# Shaping a nanobody against a thermonuclease family protein

The target, a thermonuclease family protein from Pseudomonadota, offers this nanobody a largely helical surface bordered by loops, where aromatic side chains lie among charged ones.

Target sequence: MVSVHDGDTLTVLVERRQVKVRLADIDAPELGQPFGRNSRQSLSDLCFGKPAALEVRGKDRYKRTIAQVTCAGTDANAEQVRRGYAWTFTRYAPADSPLFAIQYEARAARRGLWAGTSPVPPWDWRRNGRNRVAQVKPREE

Starting nanobody: QLQLVESGGGLVQAGGSMRLSCAASRNIINYVVGWHRQAPGKQRELVAKIFLDYINYADSVKGRFTISRDNTKNTVYLQMNSLKVEDTAVYYCAAVNVYTAQLYWGQGTQVTVSS

This is the structural model for those sequences.
Amino acid sequence: MVSVHDGDTLTVLVERRQVKVRLADIDAPELGQPFGRNSRQSLSDLCFGKPAALEVRGKDRYKRTIAQVTCAGTDANAEQVRRGYAWTFTRYAPADSPLFAIQYEARAARRGLWAGTSPVPPWDWRRNGRNRVAQVKPREE
Amino acid sequence: QLQLVESGGGLVQAGGSMRLSCAASRNIINYVVGWHRQAPGKQRELVAKIFLDYINYADSVKGRFTISRDNTKNTVYLQMNSLKVEDTAVYYCAAVNVYTAQLYWGQGTQVTVSS
């Protein structure tokens, strides 16, 4: 595992190639959002400099590999939710995903982002930021 | 807005049984629902939770308590058997919407286990 970009995105080496990976079924706070940097640090603690195993689910429109990620034997997708550093992403997670019960425990125990006042989902944060301030128009890849 | 109302609490002798009910104001299929308890001077703790067929218990109650769900009545139950004095607490129902992560709490029901 080469680098961690934010709480749900990292880069791994596969056969000497860098592959940008988006953790499936979860959505972490944006870096500019409350707990965004904490979420990134949590994923780094789980995965940086450690062997990573991917269960690939596909690619997104930005050509990131969407995967279930295991770092040194730890389920990174579930652990980000369990620690309160990611939401279960209802747009993509199966309706019967075990992540919802994991999120319940993190929410009820006020772990990580759930300790803050009025947590805002990242998908709403992205929408509100777009509505309040015009985004710089970078090419995403 | 989801409302949760607990019922079924009261006084029971050690070794006895009691069933708590958590009635929801709407369909709860898209919620994780759990029971928590808070004894005097202690922090609130998770007792059991249920989502679809996914059920979990605290170690302290495993084998004695059973959580179940009746979606046609919008109700979650906690069957408590082999009650001990240390089970004395206020029991709270909680629910989290799986889509919004909104957390709702009931008002609580007192369970008192006497020796």

All structures and binding outcomes here come from computational predictions of the complex, not from measurements. Numbering runs sequentially along each chain and follows no antibody scheme. Each variant makes its swaps in the current lead, which at first is the starting nanobody.

## 1. Position 100

The binder's T100, in CDR3, only grazes target W87. How would you rate T to V at position 100?

Very harmful, most likely: the prediction yields no reliable complex. Valine is about threonine's size, so the missing hydroxyl may matter to the loop, though the slight contact explains little.

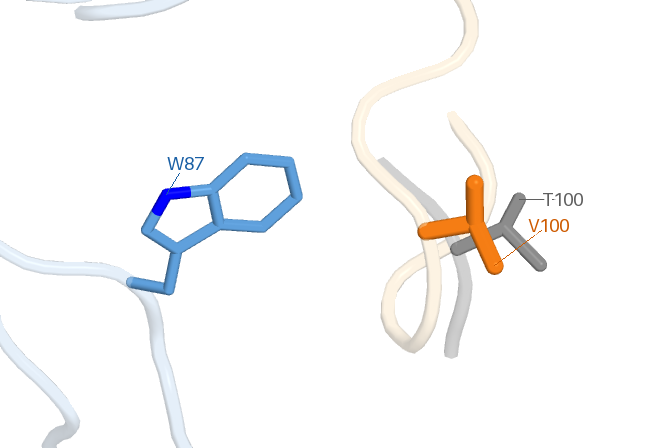
T to V at position 100, overlaid on the earlier pose, with the old side chain gray, the new one orange and target W87 blue. Here and below, any dashes link polar atoms that lie close in one sampled model; the text counts only contacts that most of the models share.

## 2. Positions 32 and 34

In CDR1, V32 rests against target F100, A101 and Y104, while the backbone of G34 hydrogen-bonds to that tyrosine. Is binding tighter or looser after V to I at position 32 and G to S at position 34?

Much looser, by prediction, with no dependable placement. Both swaps add bulk where room is probably scarce, and either could be responsible.

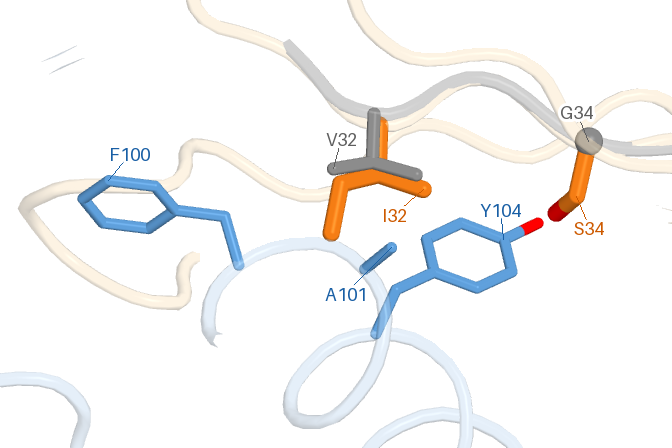
V to I at position 32 and G to S at position 34, overlaid on the earlier pose beside target F100, A101 and Y104.

## 3. Positions 52 and 96

L52 in CDR2 contacts target D96, and V96 in CDR3 contacts target Y104. What is your verdict on L to F at position 52 with V to I at position 96: tighter, looser or the same?

Looser, as modelled. Both contacts survive, I96 reaches target R107, and binder Y54 meets target P98. However, binder Y99, A101 and L103 lose target T90, W114 and R107, respectively, suggesting that CDR3 shifts.

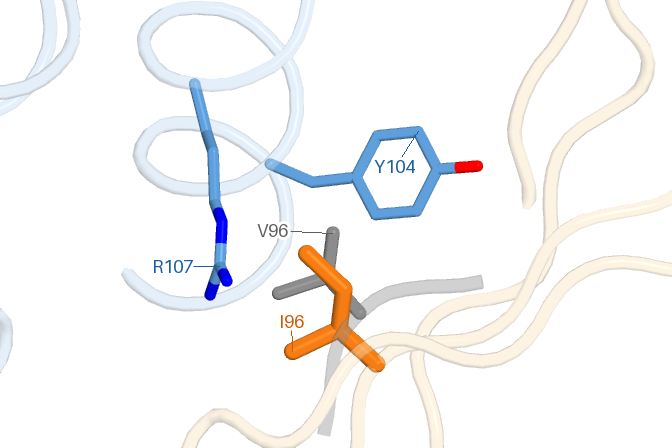
V to I at position 96, with target Y104 and R107.

## 4. Position 98

V98 in CDR3 lies against target F100. How does V to H at position 98 rate as a change to binding?

Very harmful, the prediction says, and the nanobody finds no convincing position. A polar ring probably suits this greasy contact poorly.

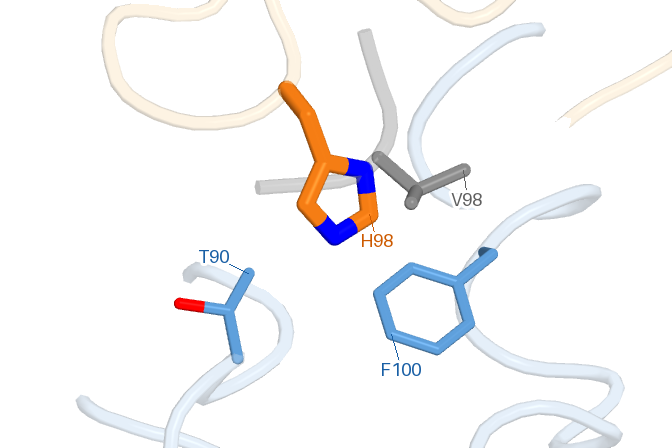
V to H at position 98, with target T90 and F100.

## 5. Position 31

Y31 in CDR1 has no lasting contact with the target. Tighter or looser binding after Y to N at position 31?

Looser, by prediction. N31 also stays clear of the target, and binder Y54 gains target P98, so the contacts do not explain the decline.

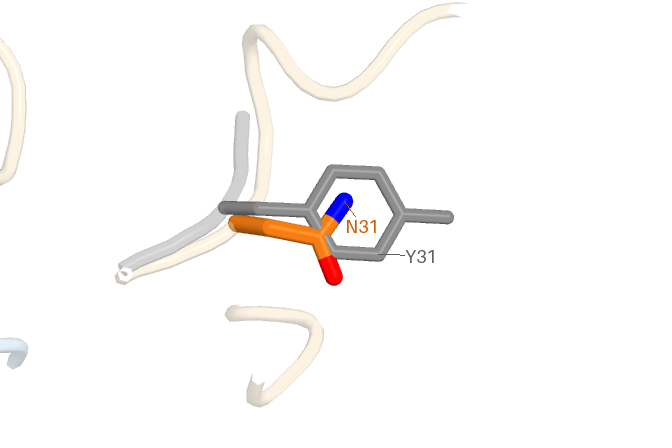
Y to N at position 31, with no target residue close enough to draw.

## 6. Positions 53 and 102

Neither D53 in CDR2 nor Q102 in CDR3 consistently touches the target. Tighter, looser or the same with D to G at position 53 and Q to G at position 102?

Tighter, as computed, and this variant becomes the current lead. Neither glycine engages the target. Binder Y54 gains target P98, but it also does so in variants 3 and 5, which fare worse. One or both glycines may help the loops settle.

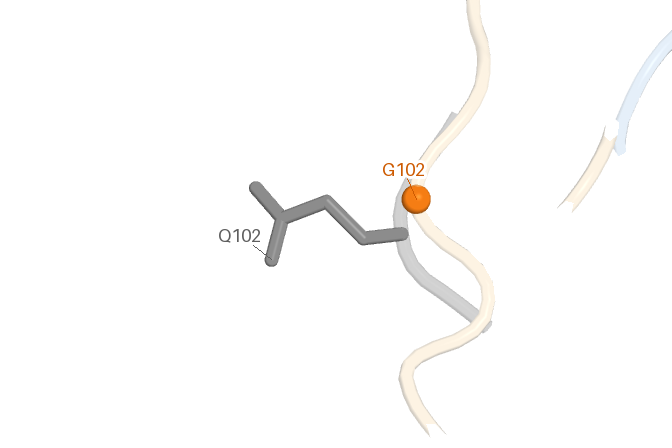
Q to G at position 102, with no target residue near enough to show.

## 7. Position 103

L103 in CDR3 leans on target R107. How would you rate L to G at position 103?

Very harmful, most likely, since no trustworthy complex is predicted. Glycine removes a side chain that probably covers the hydrocarbon stretch of the arginine.

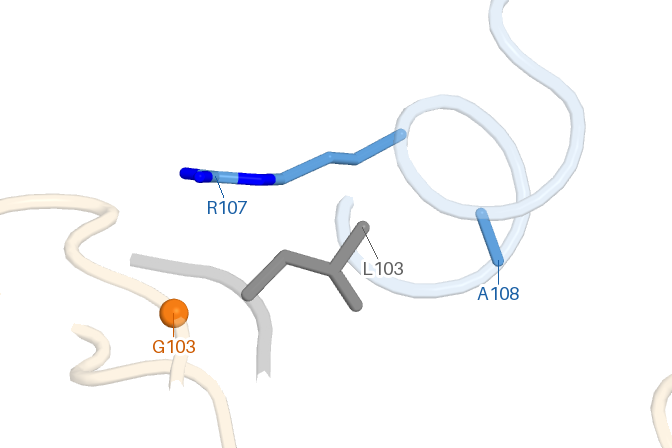
L to G at position 103, with target R107 and A108.

## 8. Position 101

The binder's A101, in CDR3, nestles against target W87 and W114, and its backbone hydrogen-bonds to target R107. Tighter or looser after A to S at position 101?

Far looser, by prediction, with the binding position left uncertain. A hydroxyl beside two tryptophans may give up water without finding a new partner.

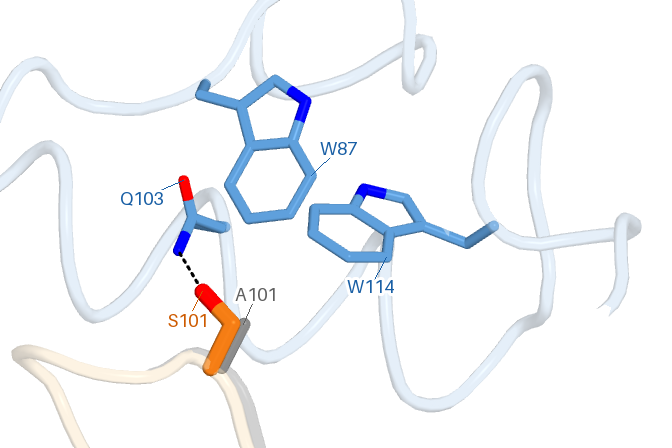
A to S at position 101, with target W87, Q103 and W114.

## 9. Position 34

G34 in CDR1 holds target Y104 through a backbone hydrogen bond. What is your verdict on G to F at position 34?

Much looser binding is expected, and no credible complex emerges. The added ring probably occupies space that the target's tyrosine needs.

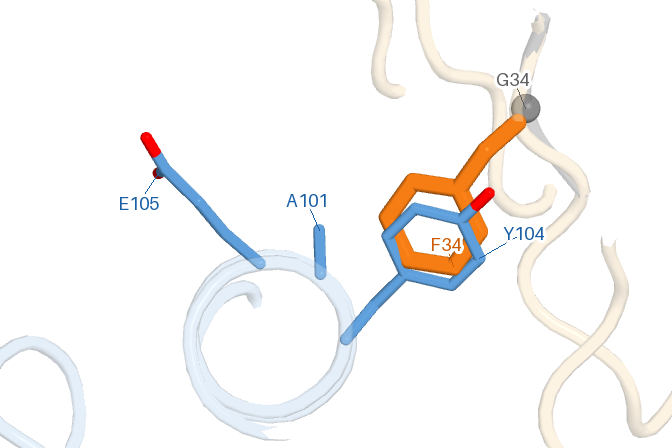
G to F at position 34, overlaid on the earlier pose beside target A101, Y104 and E105.

## 10. Position 96

In the current lead, V96 of CDR3 touches target Y104 and R107. How does V to Y at position 96 rate?

Very harmful, as modelled: the nanobody cannot be placed reliably. Tyrosine is probably too large for a site where even isoleucine, in variant 3, accompanies lost contacts.

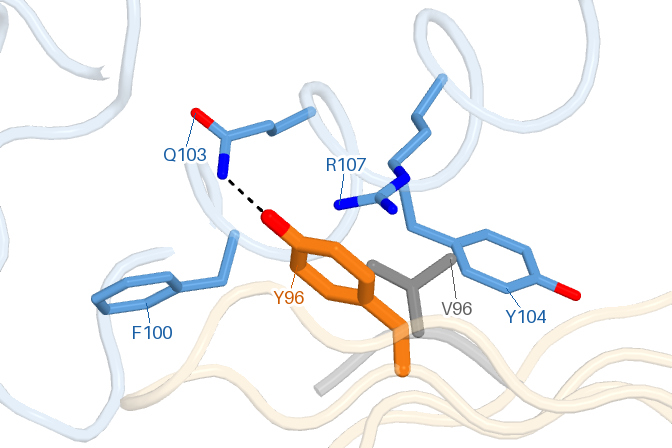
V to Y at position 96, with target F100, Q103, Y104 and R107.

## 11. Positions 54 and 56

In CDR2, Y54 touches target P98 and hydrogen-bonds to the backbone of target D96, while N56 has no regular partner. Tighter or looser after Y to F at position 54 and N to H at position 56?

Looser, by prediction. F54 touches both target residues but loses the hydrogen bond, and H56 adds no contact. Binder K49 gains a hydrogen bond to the backbone of target A101. The missing hydroxyl is a plausible cause, though neither swap is tested alone.

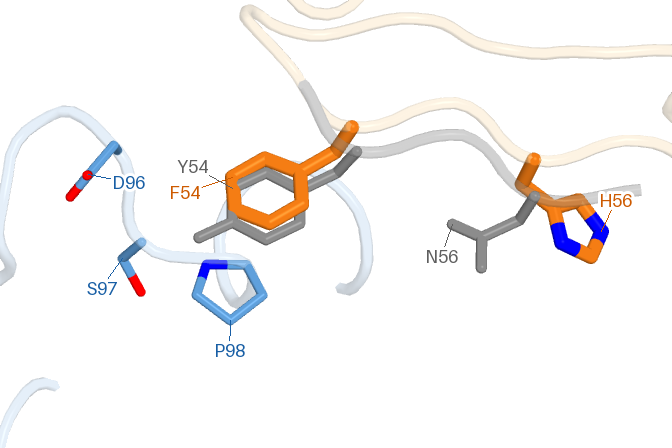
Y to F at position 54 and N to H at position 56, with target D96, S97 and P98.

## 12. Position 98

V98 in CDR3 still sits against target F100. Tighter, looser or the same with V to I at position 98?

Much tighter, as computed, making this the current lead. I98 keeps the same partner. Its extra carbon probably fills space beside the ring while preserving the branched, nonpolar character that histidine lacks.

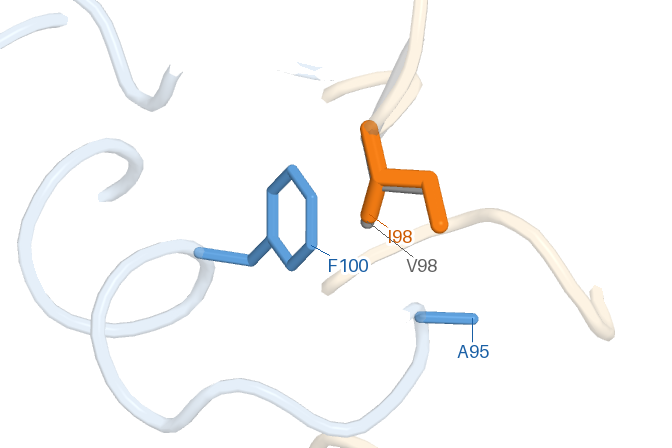
V to I at position 98, with target A95 and F100.

## 13. Positions 49 and 51

In CDR2, K49 lies along target A101 and Y104 and forms a salt bridge with target E105. Binder F51 contacts target D96 and F100. How would you rate K to M at position 49 with F to I at position 51?

Harmful, according to the prediction. M49 keeps the packing without the salt bridge, and I51 retains only target F100. Binder L52 loses target D96, as does the hydrogen bond from Y54, while target A101 trades binder V32 for Y54. Losing the charge, the ring or both may account for the decline.

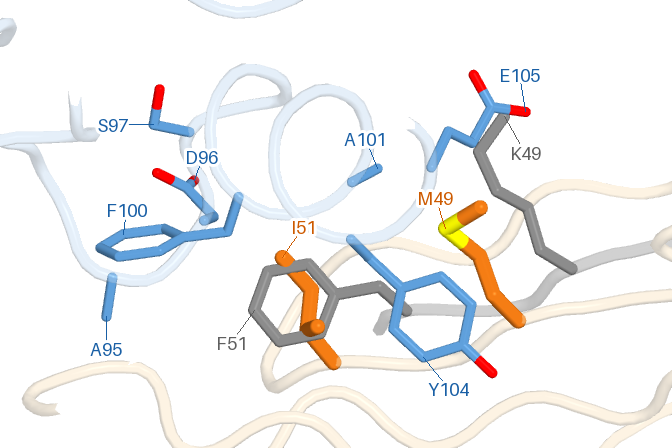
K to M at position 49 and F to I at position 51, with target residues including D96, F100, A101, Y104 and E105.

## 14. Positions 51 and 54

Binder F51 touches target D96 and F100, while Y54, also in CDR2, meets target P98 and hydrogen-bonds to the backbone of D96. Tighter or looser after F to V at position 51 and Y to F at position 54?

Far looser, as modelled. V51 loses its hold on the target, F54 touches D96 and P98 without the hydrogen bond, and binder L52 loses D96. Valine seems too short to replace the ring, though both swaps may contribute.

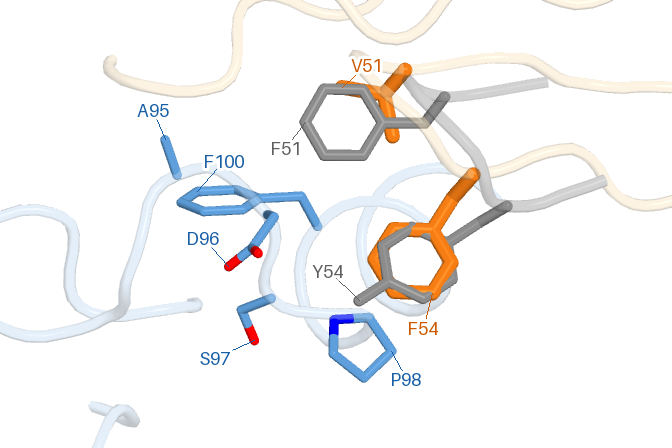
F to V at position 51 and Y to F at position 54, with target A95, D96, S97, P98 and F100.

## 15. Position 34

With I98 now in the binder, the backbone of G34 still hydrogen-bonds to target Y104. What is your verdict on G to F at position 34 in this setting?

Much looser, by prediction, with no dependable complex. The change in CDR3 apparently opens no room for a ring here.

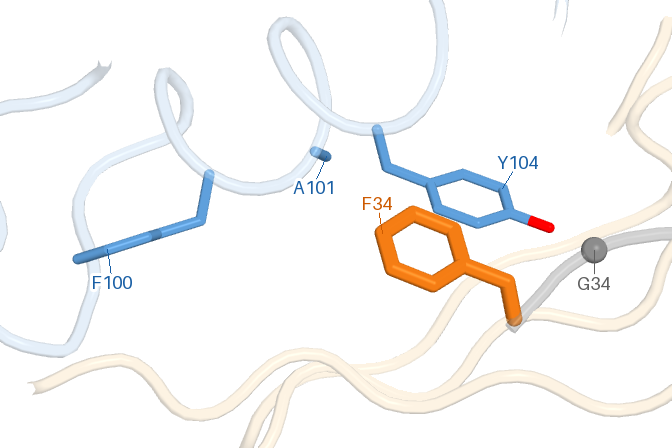
G to F at position 34, with target F100, A101 and Y104.

## 16. Positions 33 and 52

V33 in CDR1 brushes target Y104, and L52 in CDR2 rests on target D96. How would you rate V to Y at position 33 with L to F at position 52?

Beneficial, the prediction says, and this variant becomes the current lead. The new residues keep the old contacts, while hydrogen bonds disappear between binder Y54 and target D96 and between binder A94 and target Y104. The contacts therefore leave the gain unexplained. F52 also appears in the less successful variant 3, and neither swap can take sole credit.

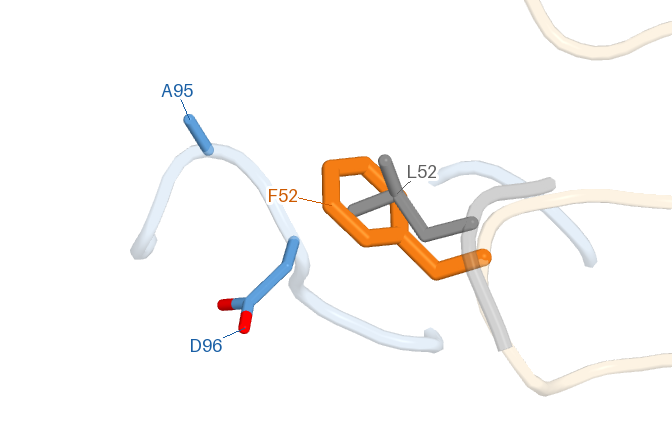
L to F at position 52, with target A95 and D96.

## 17. Positions 94 and 100

In CDR3, A94 lightly touches target Y104 and T100 skims target W87. Tighter or looser after A to F at position 94 and T to R at position 100?

Far looser, as computed, with no convincing bound arrangement. Either large side chain could crowd the interface or distort the loop.

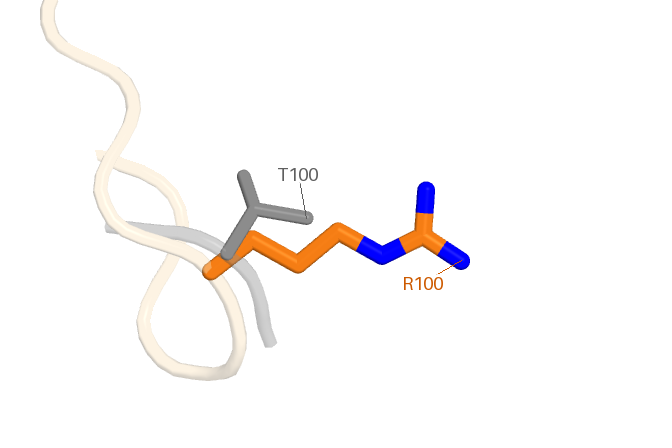
T to R at position 100, overlaid on the earlier pose, with no target residue close enough to draw.

## 18. Position 34

Binder G34, now next to Y33, keeps its backbone hydrogen bond to target Y104. Tighter, looser or the same with G to F at position 34?

Much looser, by prediction, and again the placement is unreliable. The same result in three backgrounds suggests a lasting shortage of space.

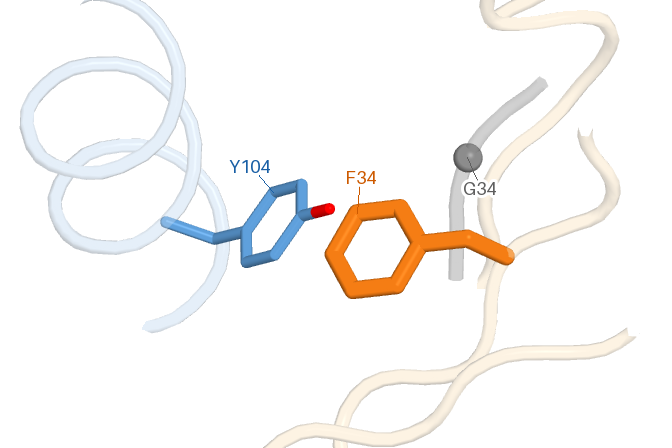
G to F at position 34, with target Y104.

## The resulting design

The best design overall is variant 16: QLQLVESGGGLVQAGGSMRLSCAASRNIINYVYGWHRQAPGKQRELVAKIFFGYINYADSVKGRFTISRDNTKNTVYLQMNSLKVEDTAVYYCAAVNIYTAGLYWGQGTQVTVSS

It carries V to Y at position 33, L to F at position 52, D to G at position 53, V to I at position 98 and Q to G at position 102. Its interface is modelled with confidence, and its predicted binding is far better than the starting nanobody's.

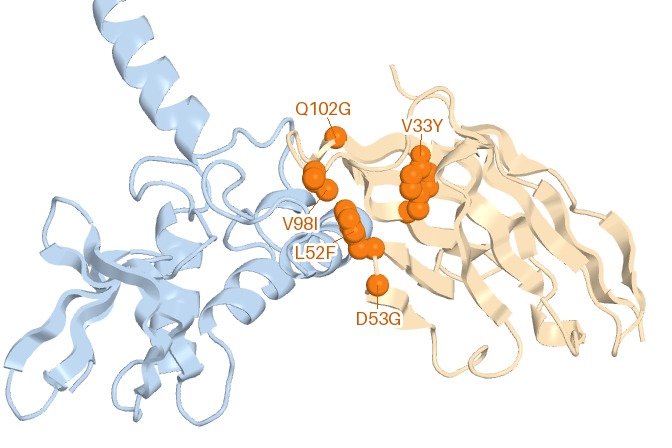
The whole final complex, with the target pale blue, the binder pale orange and side chains that differ from the start as orange spheres.

## What this target wants

The predictions favor a close fit around target F100 and Y104. On the binder, that means compact V32 and V96, glycine at position 34, and a hydrogen bond from framework H36 to the tyrosine. The clearest single gain is isoleucine at position 98, which touches target A95 as well as F100 in the final complex.

In CDR3, they also favor a small nonpolar A101 against target W87 and W114, leucine at position 103 against target R107, and threonine at position 100. In CDR2, they favor a positive K49 opposite target E105, an aromatic F51 against target D96 and F100, and tyrosine at position 54 beside target P98, although this evidence comes from paired swaps.

The changes to avoid are bulky rings at binder positions 34 and 96, polar side chains at 98 and 101, and trimming the side chains at 51 and 103.